# Nanobody changes at a helix-and-loop site on a receiver domain

A phenylalanine in a loop flanked by prolines marks this site, next to a helical face that mixes hydrophobic and charged side chains. The target is a cyanobacterial response regulator containing a CheY-like receiver domain and an HD-GYP domain, and the sequence may cover only one domain. All structures and binding effects described here are computed, not measured.

Target: MQQQPMIDSSVTNISTTRRILFVDDEFDVRRVVQTCLEKIAHWTVIVAESGEEGLQKARTEQPDAIVLDVMMPVIDGSQFLSALLAQPETRSIPVVLLTAKADSLDVKQYEEMGIKGLIGKPFNPLTLHREIATALNWVV

Starting nanobody: QVQLQESGGGLVQAGGSLRLSCAASGSVSNWYQLTWYRQAPGKQREWVATMVSVGIEVYASSVEGRFTLSRDNAKNTVYLQMNSLKPEDTAVYYCNLKGSSGSYWGQGTQVTVSS

Structure prediction before any mutation:
Amino acid sequence: MQQQPMIDSSVTNISTTRRILFVDDEFDVRRVVQTCLEKIAHWTVIVAESGEEGLQKARTEQPDAIVLDVMMPVIDGSQFLSALLAQPETRSIPVVLLTAKADSLDVKQYEEMGIKGLIGKPFNPLTLHREIATALNWVV
Amino acid sequence: QVQLQESGGGLVQAGGSLRLSCAASGSVSNWYQLTWYRQAPGKQREWVATMVSVGIEVYASSVEGRFTLSRDNAKNTVYLQMNSLKPEDTAVYYCNLKGSSGSYWGQGTQVTVSS
């Protein structure tokens, strides 16, 4: 996080466009989240429908953050995080979890793996950008 | 609480149009998302379209360009205008409303498109 690098009055904001990788296996969720974050927060949203695609895009797209559905087939959230941490080019990308059953999740395990926050499903798509930004200590 | 009533289904020939309504009654303040789903016999429920309360609309690729969402806030009603209907659009159509007070489902309305 940085600073107040410039006070030029001709710019509207210093840090404006964030790149989010959103990983969720549900097609409707991906479309609604992508559209809302892009139109409301003016972020760029990269979507992945599986953990495997998400890991590939984390490496190739180098997003500013990943929002990750915990309960995916084949690769679950802890396996995804372990794979990110294993690679130098992705281990520093911050992760926010998304979960339908936050109270049944072993939150301590995920906190020890370095997640930045946890957001419950169902979530409000109008305010999701604020929840993500709060978890990441971003200005919105 | 909130009750949803779908209406506007029926029998129509291929190429025709129908307008479905999802009317909400009860404490409907602070809703943020209304979604249309459909389910054909023997198939899983399929997402059709979603309206977010600020006017953002998202459509499944199978219906984009043919179906249009709209709303009448005075009547607490969201509409699904279905044009250029095809036999594969035949299904029971359901609406789901999400808001601060919870998630609610209607009972569905049958749409049948004959060739």

Numbering is sequential along each chain and follows no antibody scheme. Initially, nanobody W47, T50, I56, V58 and Y59 meet the target's helical face, Y32 and V54 meet its loop, and V52 spans both. Each mutant is made from, and compared with, the best design so far, the incumbent. All changes are in the nanobody.

## 1. Positions 32, 58 and 59

Y32→F, V58→R and Y59→N together greatly reduce predicted binding. In the incumbent, Y32 rests on target N124, P125 and L126, V58 lies against target R31, V32 and T35, and the Y59 backbone hydrogen-bonds to R31. The mutant has no reliable pose. An arginine beside target R31 could be repelled, but no change is isolated.

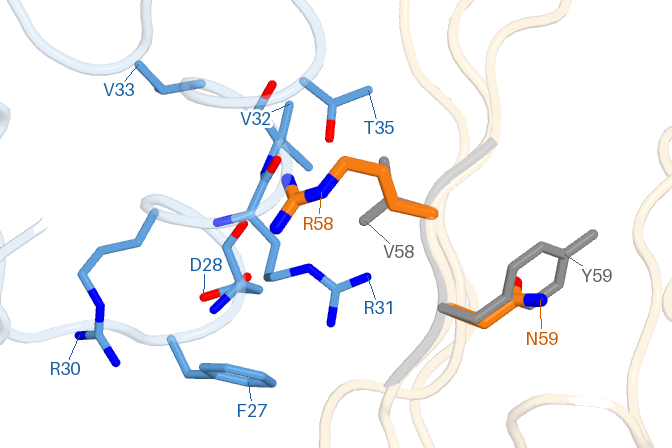
V58→R and Y59→N, overlaid on the earlier pose near target R31, V32 and T35, with old side chains gray, new ones orange and target residues blue. These views use one predicted model apiece and draw its polar contacts as dashes; some don't hold up in repeat predictions, and the text doesn't count them.

## 2. Position 54

V54→G improves predicted binding, and the mutant becomes the incumbent. The CDR2 valine packs against target L126, which glycine only grazes, while nanobody Y32 gains contact with target F123. Removing the side chain may let the nanobody settle better against the loop.

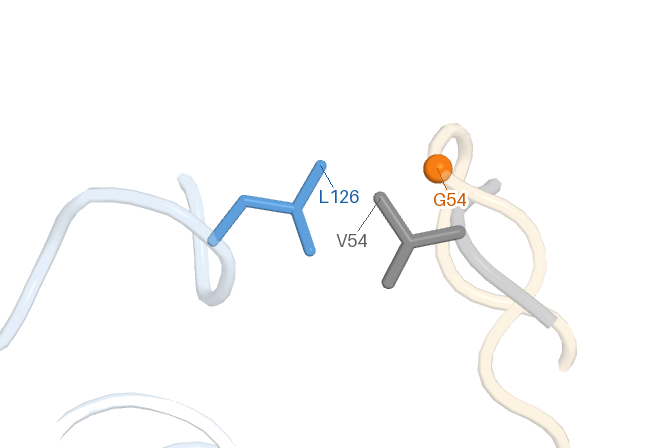
V54→G beside target L126.

## 3. Positions 33, 52 and 98

With Q33→S, V52→F and K98→M, predicted binding is sharply reduced. Incumbent Q33 brushes target V32 and P125, V52 sits against P125 and L126, and K98 leans on P122. The mutant cannot be placed with confidence. Crowding by the phenylalanine is one possible cause among the three changes.

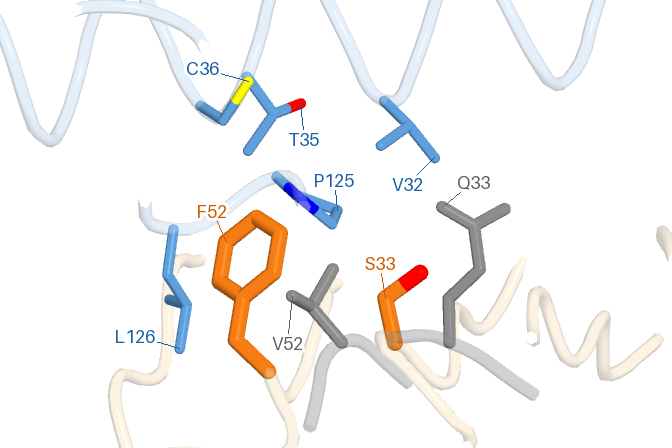
V52→F and Q33→S near target V32, C36, P125 and L126.

## 4. Position 32

Predicted binding is improved by Y32→W, which is carried forward. Both rings lie against target P122, F123 and N124, and nanobody I56 adds contact with target K39. Aromatic rings suit proline and phenylalanine surfaces, but the matching contacts leave tryptophan's advantage largely unexplained.

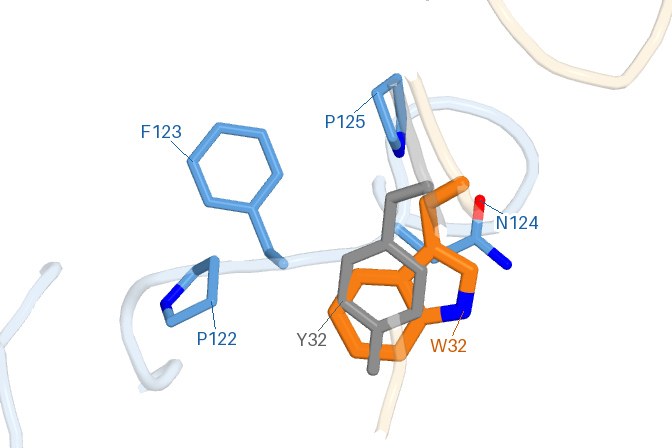
Y32→W against the target loop from P122 to P125.

## 5. Position 52

V52→T leaves predicted binding essentially unchanged, so valine stays. Valine reaches target C36, P125 and L126, whereas threonine keeps only L126. Their similar branched shapes may explain why the added hydroxyl is tolerated.

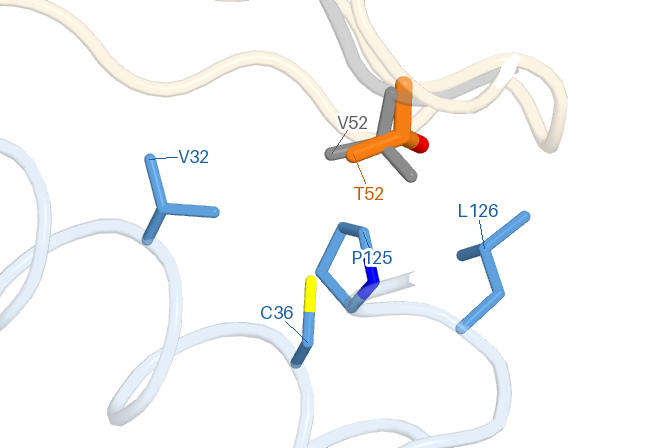
V52→T near target C36, P125 and L126.

## 6. Positions 52, 53 and 99

The combination V52→L, S53→P and G99→R strongly reduces predicted binding. Of valine's three partners, leucine retains only target P125. Proline presses closer to target L126 than serine, and arginine, like glycine, merely skims target P122. Nanobody I56 and V58 lose target C36 and V32 respectively, suggesting that CDR2 fits the helix less well.

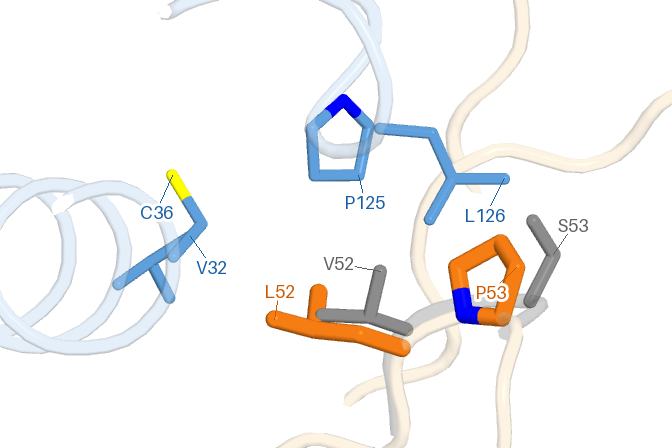
V52→L and S53→P near target V32, C36, P125 and L126.

## 7. Position 54

G54→L reduces predicted binding. Leucine restores the packing against target L126 that glycine lacks. As with the original valine, a side chain here seems to cost more than it earns, perhaps by restricting the CDR2 turn.

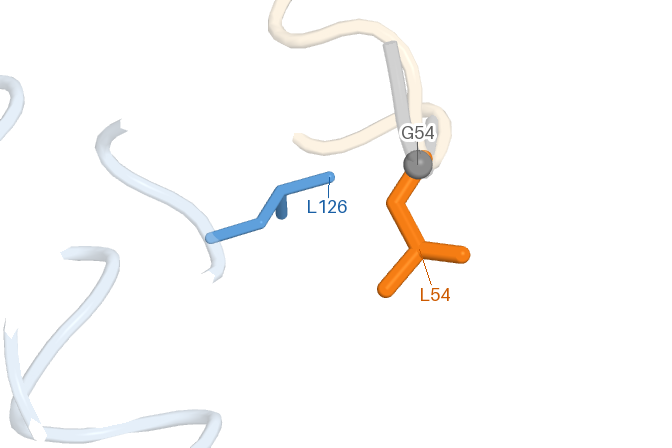
G54→L beside target L126.

## 8. Positions 53, 54 and 59

Predicted binding is greatly reduced by S53→T, G54→F and Y59→F. Position 53 still grazes target L126, and F54 now lies against it. F59 loses the backbone hydrogen bond to target R31. Nanobody W32 gains target P125, while I56 loses K39. Both the missing bond and the bulk at 54 could contribute.

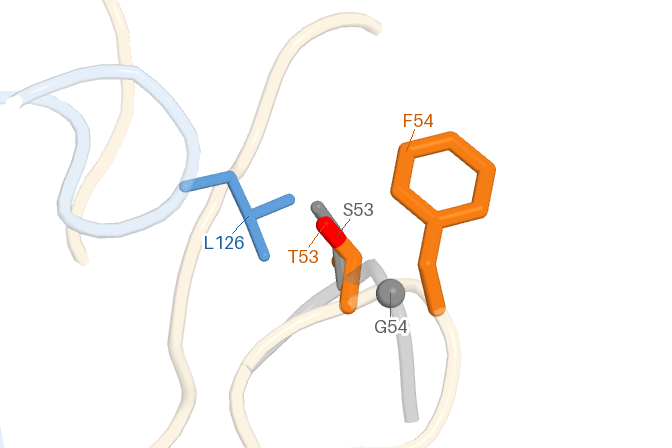
G54→F and S53→T beside target L126.

## 9. Positions 56, 59 and 99

I56→N, Y59→M and G99→S leave predicted binding much reduced. Isoleucine covers target C36, K39 and I40, whereas asparagine only brushes L126. M59 keeps the backbone bond to target R31, and position 99 stays marginal at target P122. Lost hydrophobic packing at 56 is the likeliest explanation, though it is not tested alone.

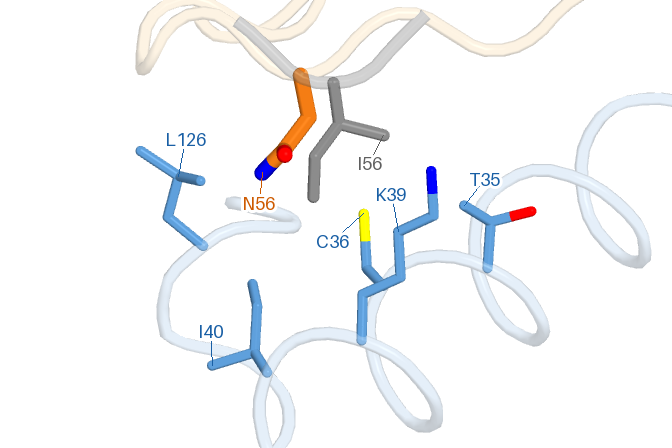
I56→N near target C36, K39, I40 and L126.

## 10. Positions 50, 52 and 54

For T50→V, V52→A and G54→L, the reduction in predicted binding is large. Incumbent T50 contacts target V32, V52 bridges C36, P125 and L126, and G54 skims L126. No dependable pose emerges for the mutant. L54 is unfavorable alone, and alanine may additionally leave a gap between helix and loop.

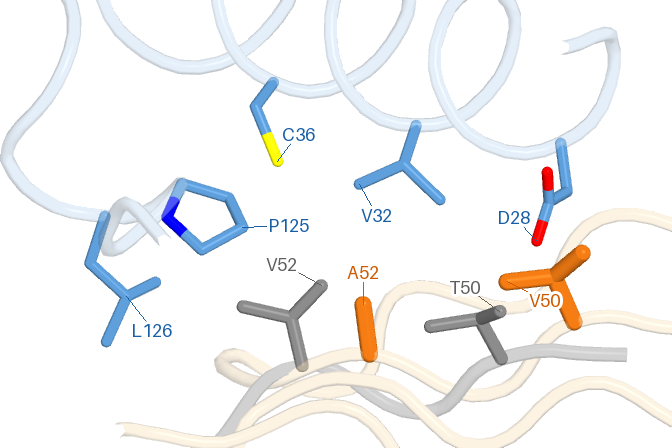
V52→A and T50→V near target V32, C36, P125 and L126.

## 11. Positions 32, 59 and 99

W32→Y, Y59→W and G99→N improve predicted binding, and all three enter the incumbent. Position 32 still covers target P122, F123 and N124, position 59 keeps its backbone bond to R31, and position 99 still grazes P122. These contacts do not explain the gain.

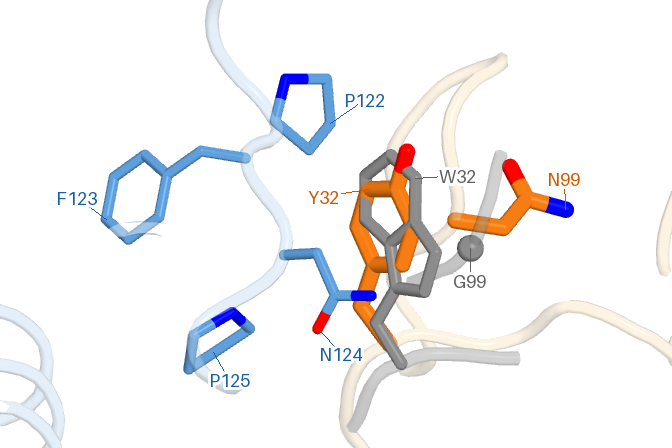
W32→Y and G99→N by the target loop from P122 to P125.

## 12. Positions 33, 54 and 100

Under Q33→N, G54→R and S100→G, predicted binding is reduced. The pose shifts, and R54 moves from the edge of target L126 onto P122, F123 and N124. Nanobody Y32 leaves F123 and N124 for target A100 and K121. N33, formerly near target V32 and P125, hydrogen-bonds to target D28, as does nanobody T35, while Y37 loses that bond. G100 trades slight contact with P122 for a backbone bond to target K101. The new bonds apparently cannot repay the disrupted packing.

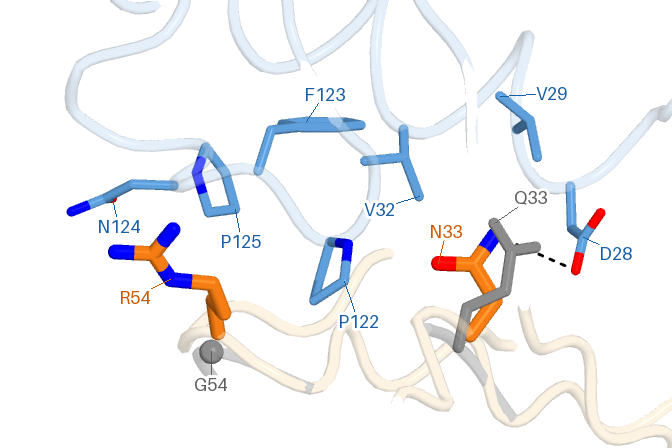
G54→R and Q33→N near target D28, P122, F123 and N124, with the old nanobody overlaid on the new pose.

## 13. Positions 35, 98 and 102

T35→E, K98→Q and G102→D reduce predicted binding substantially. In the incumbent, nanobody T35 grazes target D28, K98 rests on target P122, and G102 skims that proline. The mutant's placement is uncertain. Glutamate near D28 may be repelled, although the other changes could also matter.

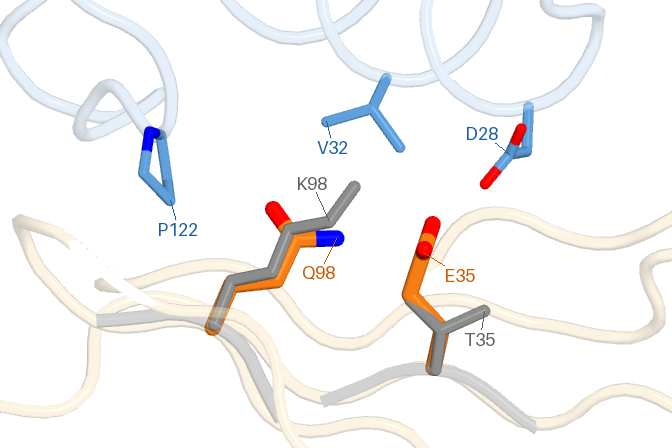
K98→Q and T35→E, overlaid on the earlier pose near target D28 and P122.

## 14. Position 35

T35→D alone greatly reduces predicted binding. The nanobody threonine lies just within reach of target D28, but aspartate holds no stable contact. Nanobody Y32 and K98 both lose target P122, and Y32 gains P125. Repulsion between acids would fit both this result and the glutamate mutant.

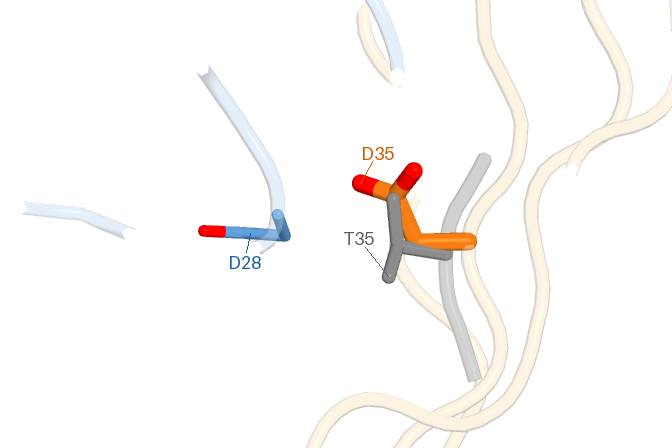
Nanobody T35→D beside target D28.

## 15. Position 32

Predicted binding is about unchanged by Y32→W, and tyrosine stays. Either ring covers target P122, F123 and N124. Tryptophan's earlier advantage thus appears to depend on context, and the gain in mutant 11 probably comes from W59, N99 or both.

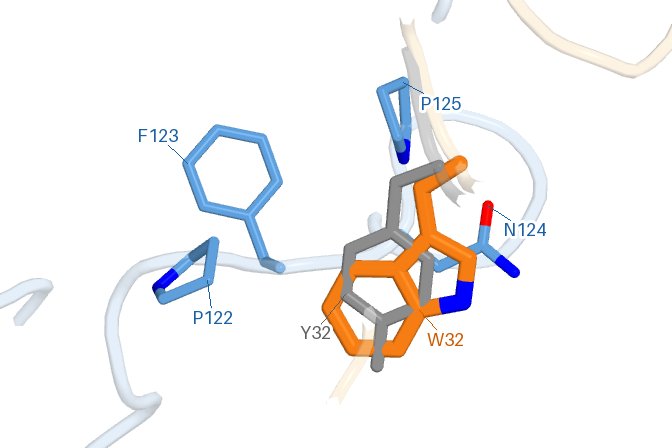
Y32→W against target P122, F123, N124 and P125.

## 16. Positions 32, 99 and 100

Y32→V, N99→F and S100→D give markedly reduced predicted binding. Valine keeps target N124 but gives up P122 and F123, and nanobody K98 also loses P122. Positions 99 and 100 remain at that proline's fringe. Valine is plausibly too small to cover the loop, though its effect is not isolated.

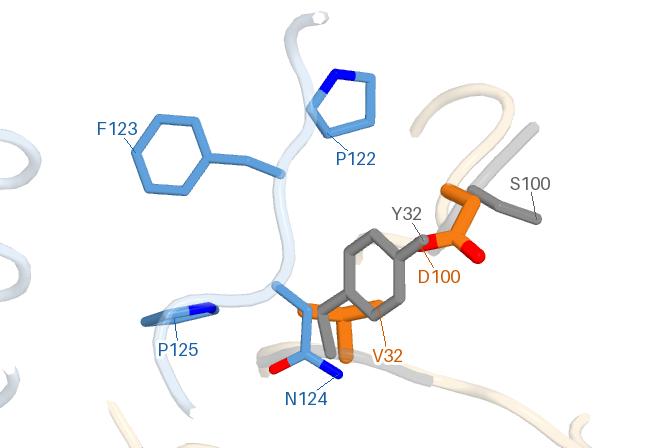
Y32→V and S100→D near target P122, F123 and N124.

## 17. Position 58

With V58→H, predicted binding is severely reduced. Valine fits against target R31, V32 and T35, while the histidine mutant yields no trustworthy pose. This spot on the helix probably has little room for a larger, polar side chain, consistent with the arginine in mutant 1.

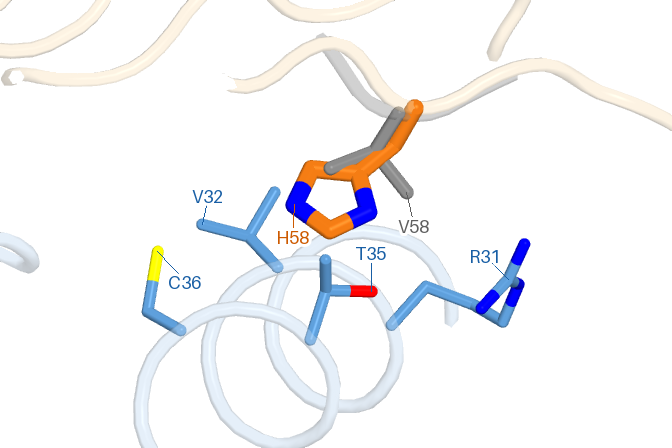
V58→H, overlaid on the earlier pose near target R31, V32 and T35.

## The final design and what the target favors

The best design is mutant 11, which differs from the start by V54→G, Y59→W and G99→N. Its predicted binding is greatly improved, and its interface is modelled with confidence.

Final nanobody: QVQLQESGGGLVQAGGSLRLSCAASGSVSNWYQLTWYRQAPGKQREWVATMVSGGIEVWASSVEGRFTLSRDNAKNTVYLQMNSLKPEDTAVYYCNLKNSSGSYWGQGTQVTVSS

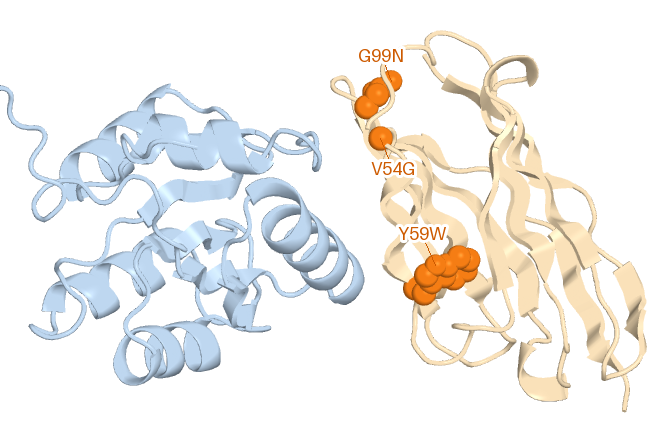
The whole final complex, with the target pale blue, the nanobody pale orange and side chains that differ from the start as orange spheres.

At the target loop, the predictions favor tyrosine or tryptophan at nanobody position 32, covering P122, F123 and N124, with K98 also resting on P122. They favor a small branched residue at 52, against target P125 and L126, and glycine at 54.

On the helical face, the favored design places hydrophobic I56 on target C36 and I40, and compact V58 on target R31, V32 and T35. Nanobody T50 meets target V32, and the W59 backbone bonds to R31. Framework W47 covers target F27, D28 and R31, and Y37 hydrogen-bonds to D28, although neither is varied here.

The predictions most clearly disfavor an acid at nanobody position 35, histidine at 58, and valine or leucine at 54. Combined changes also argue, less firmly, against a small residue at 32, a bulky one at 52 or a polar one at 56.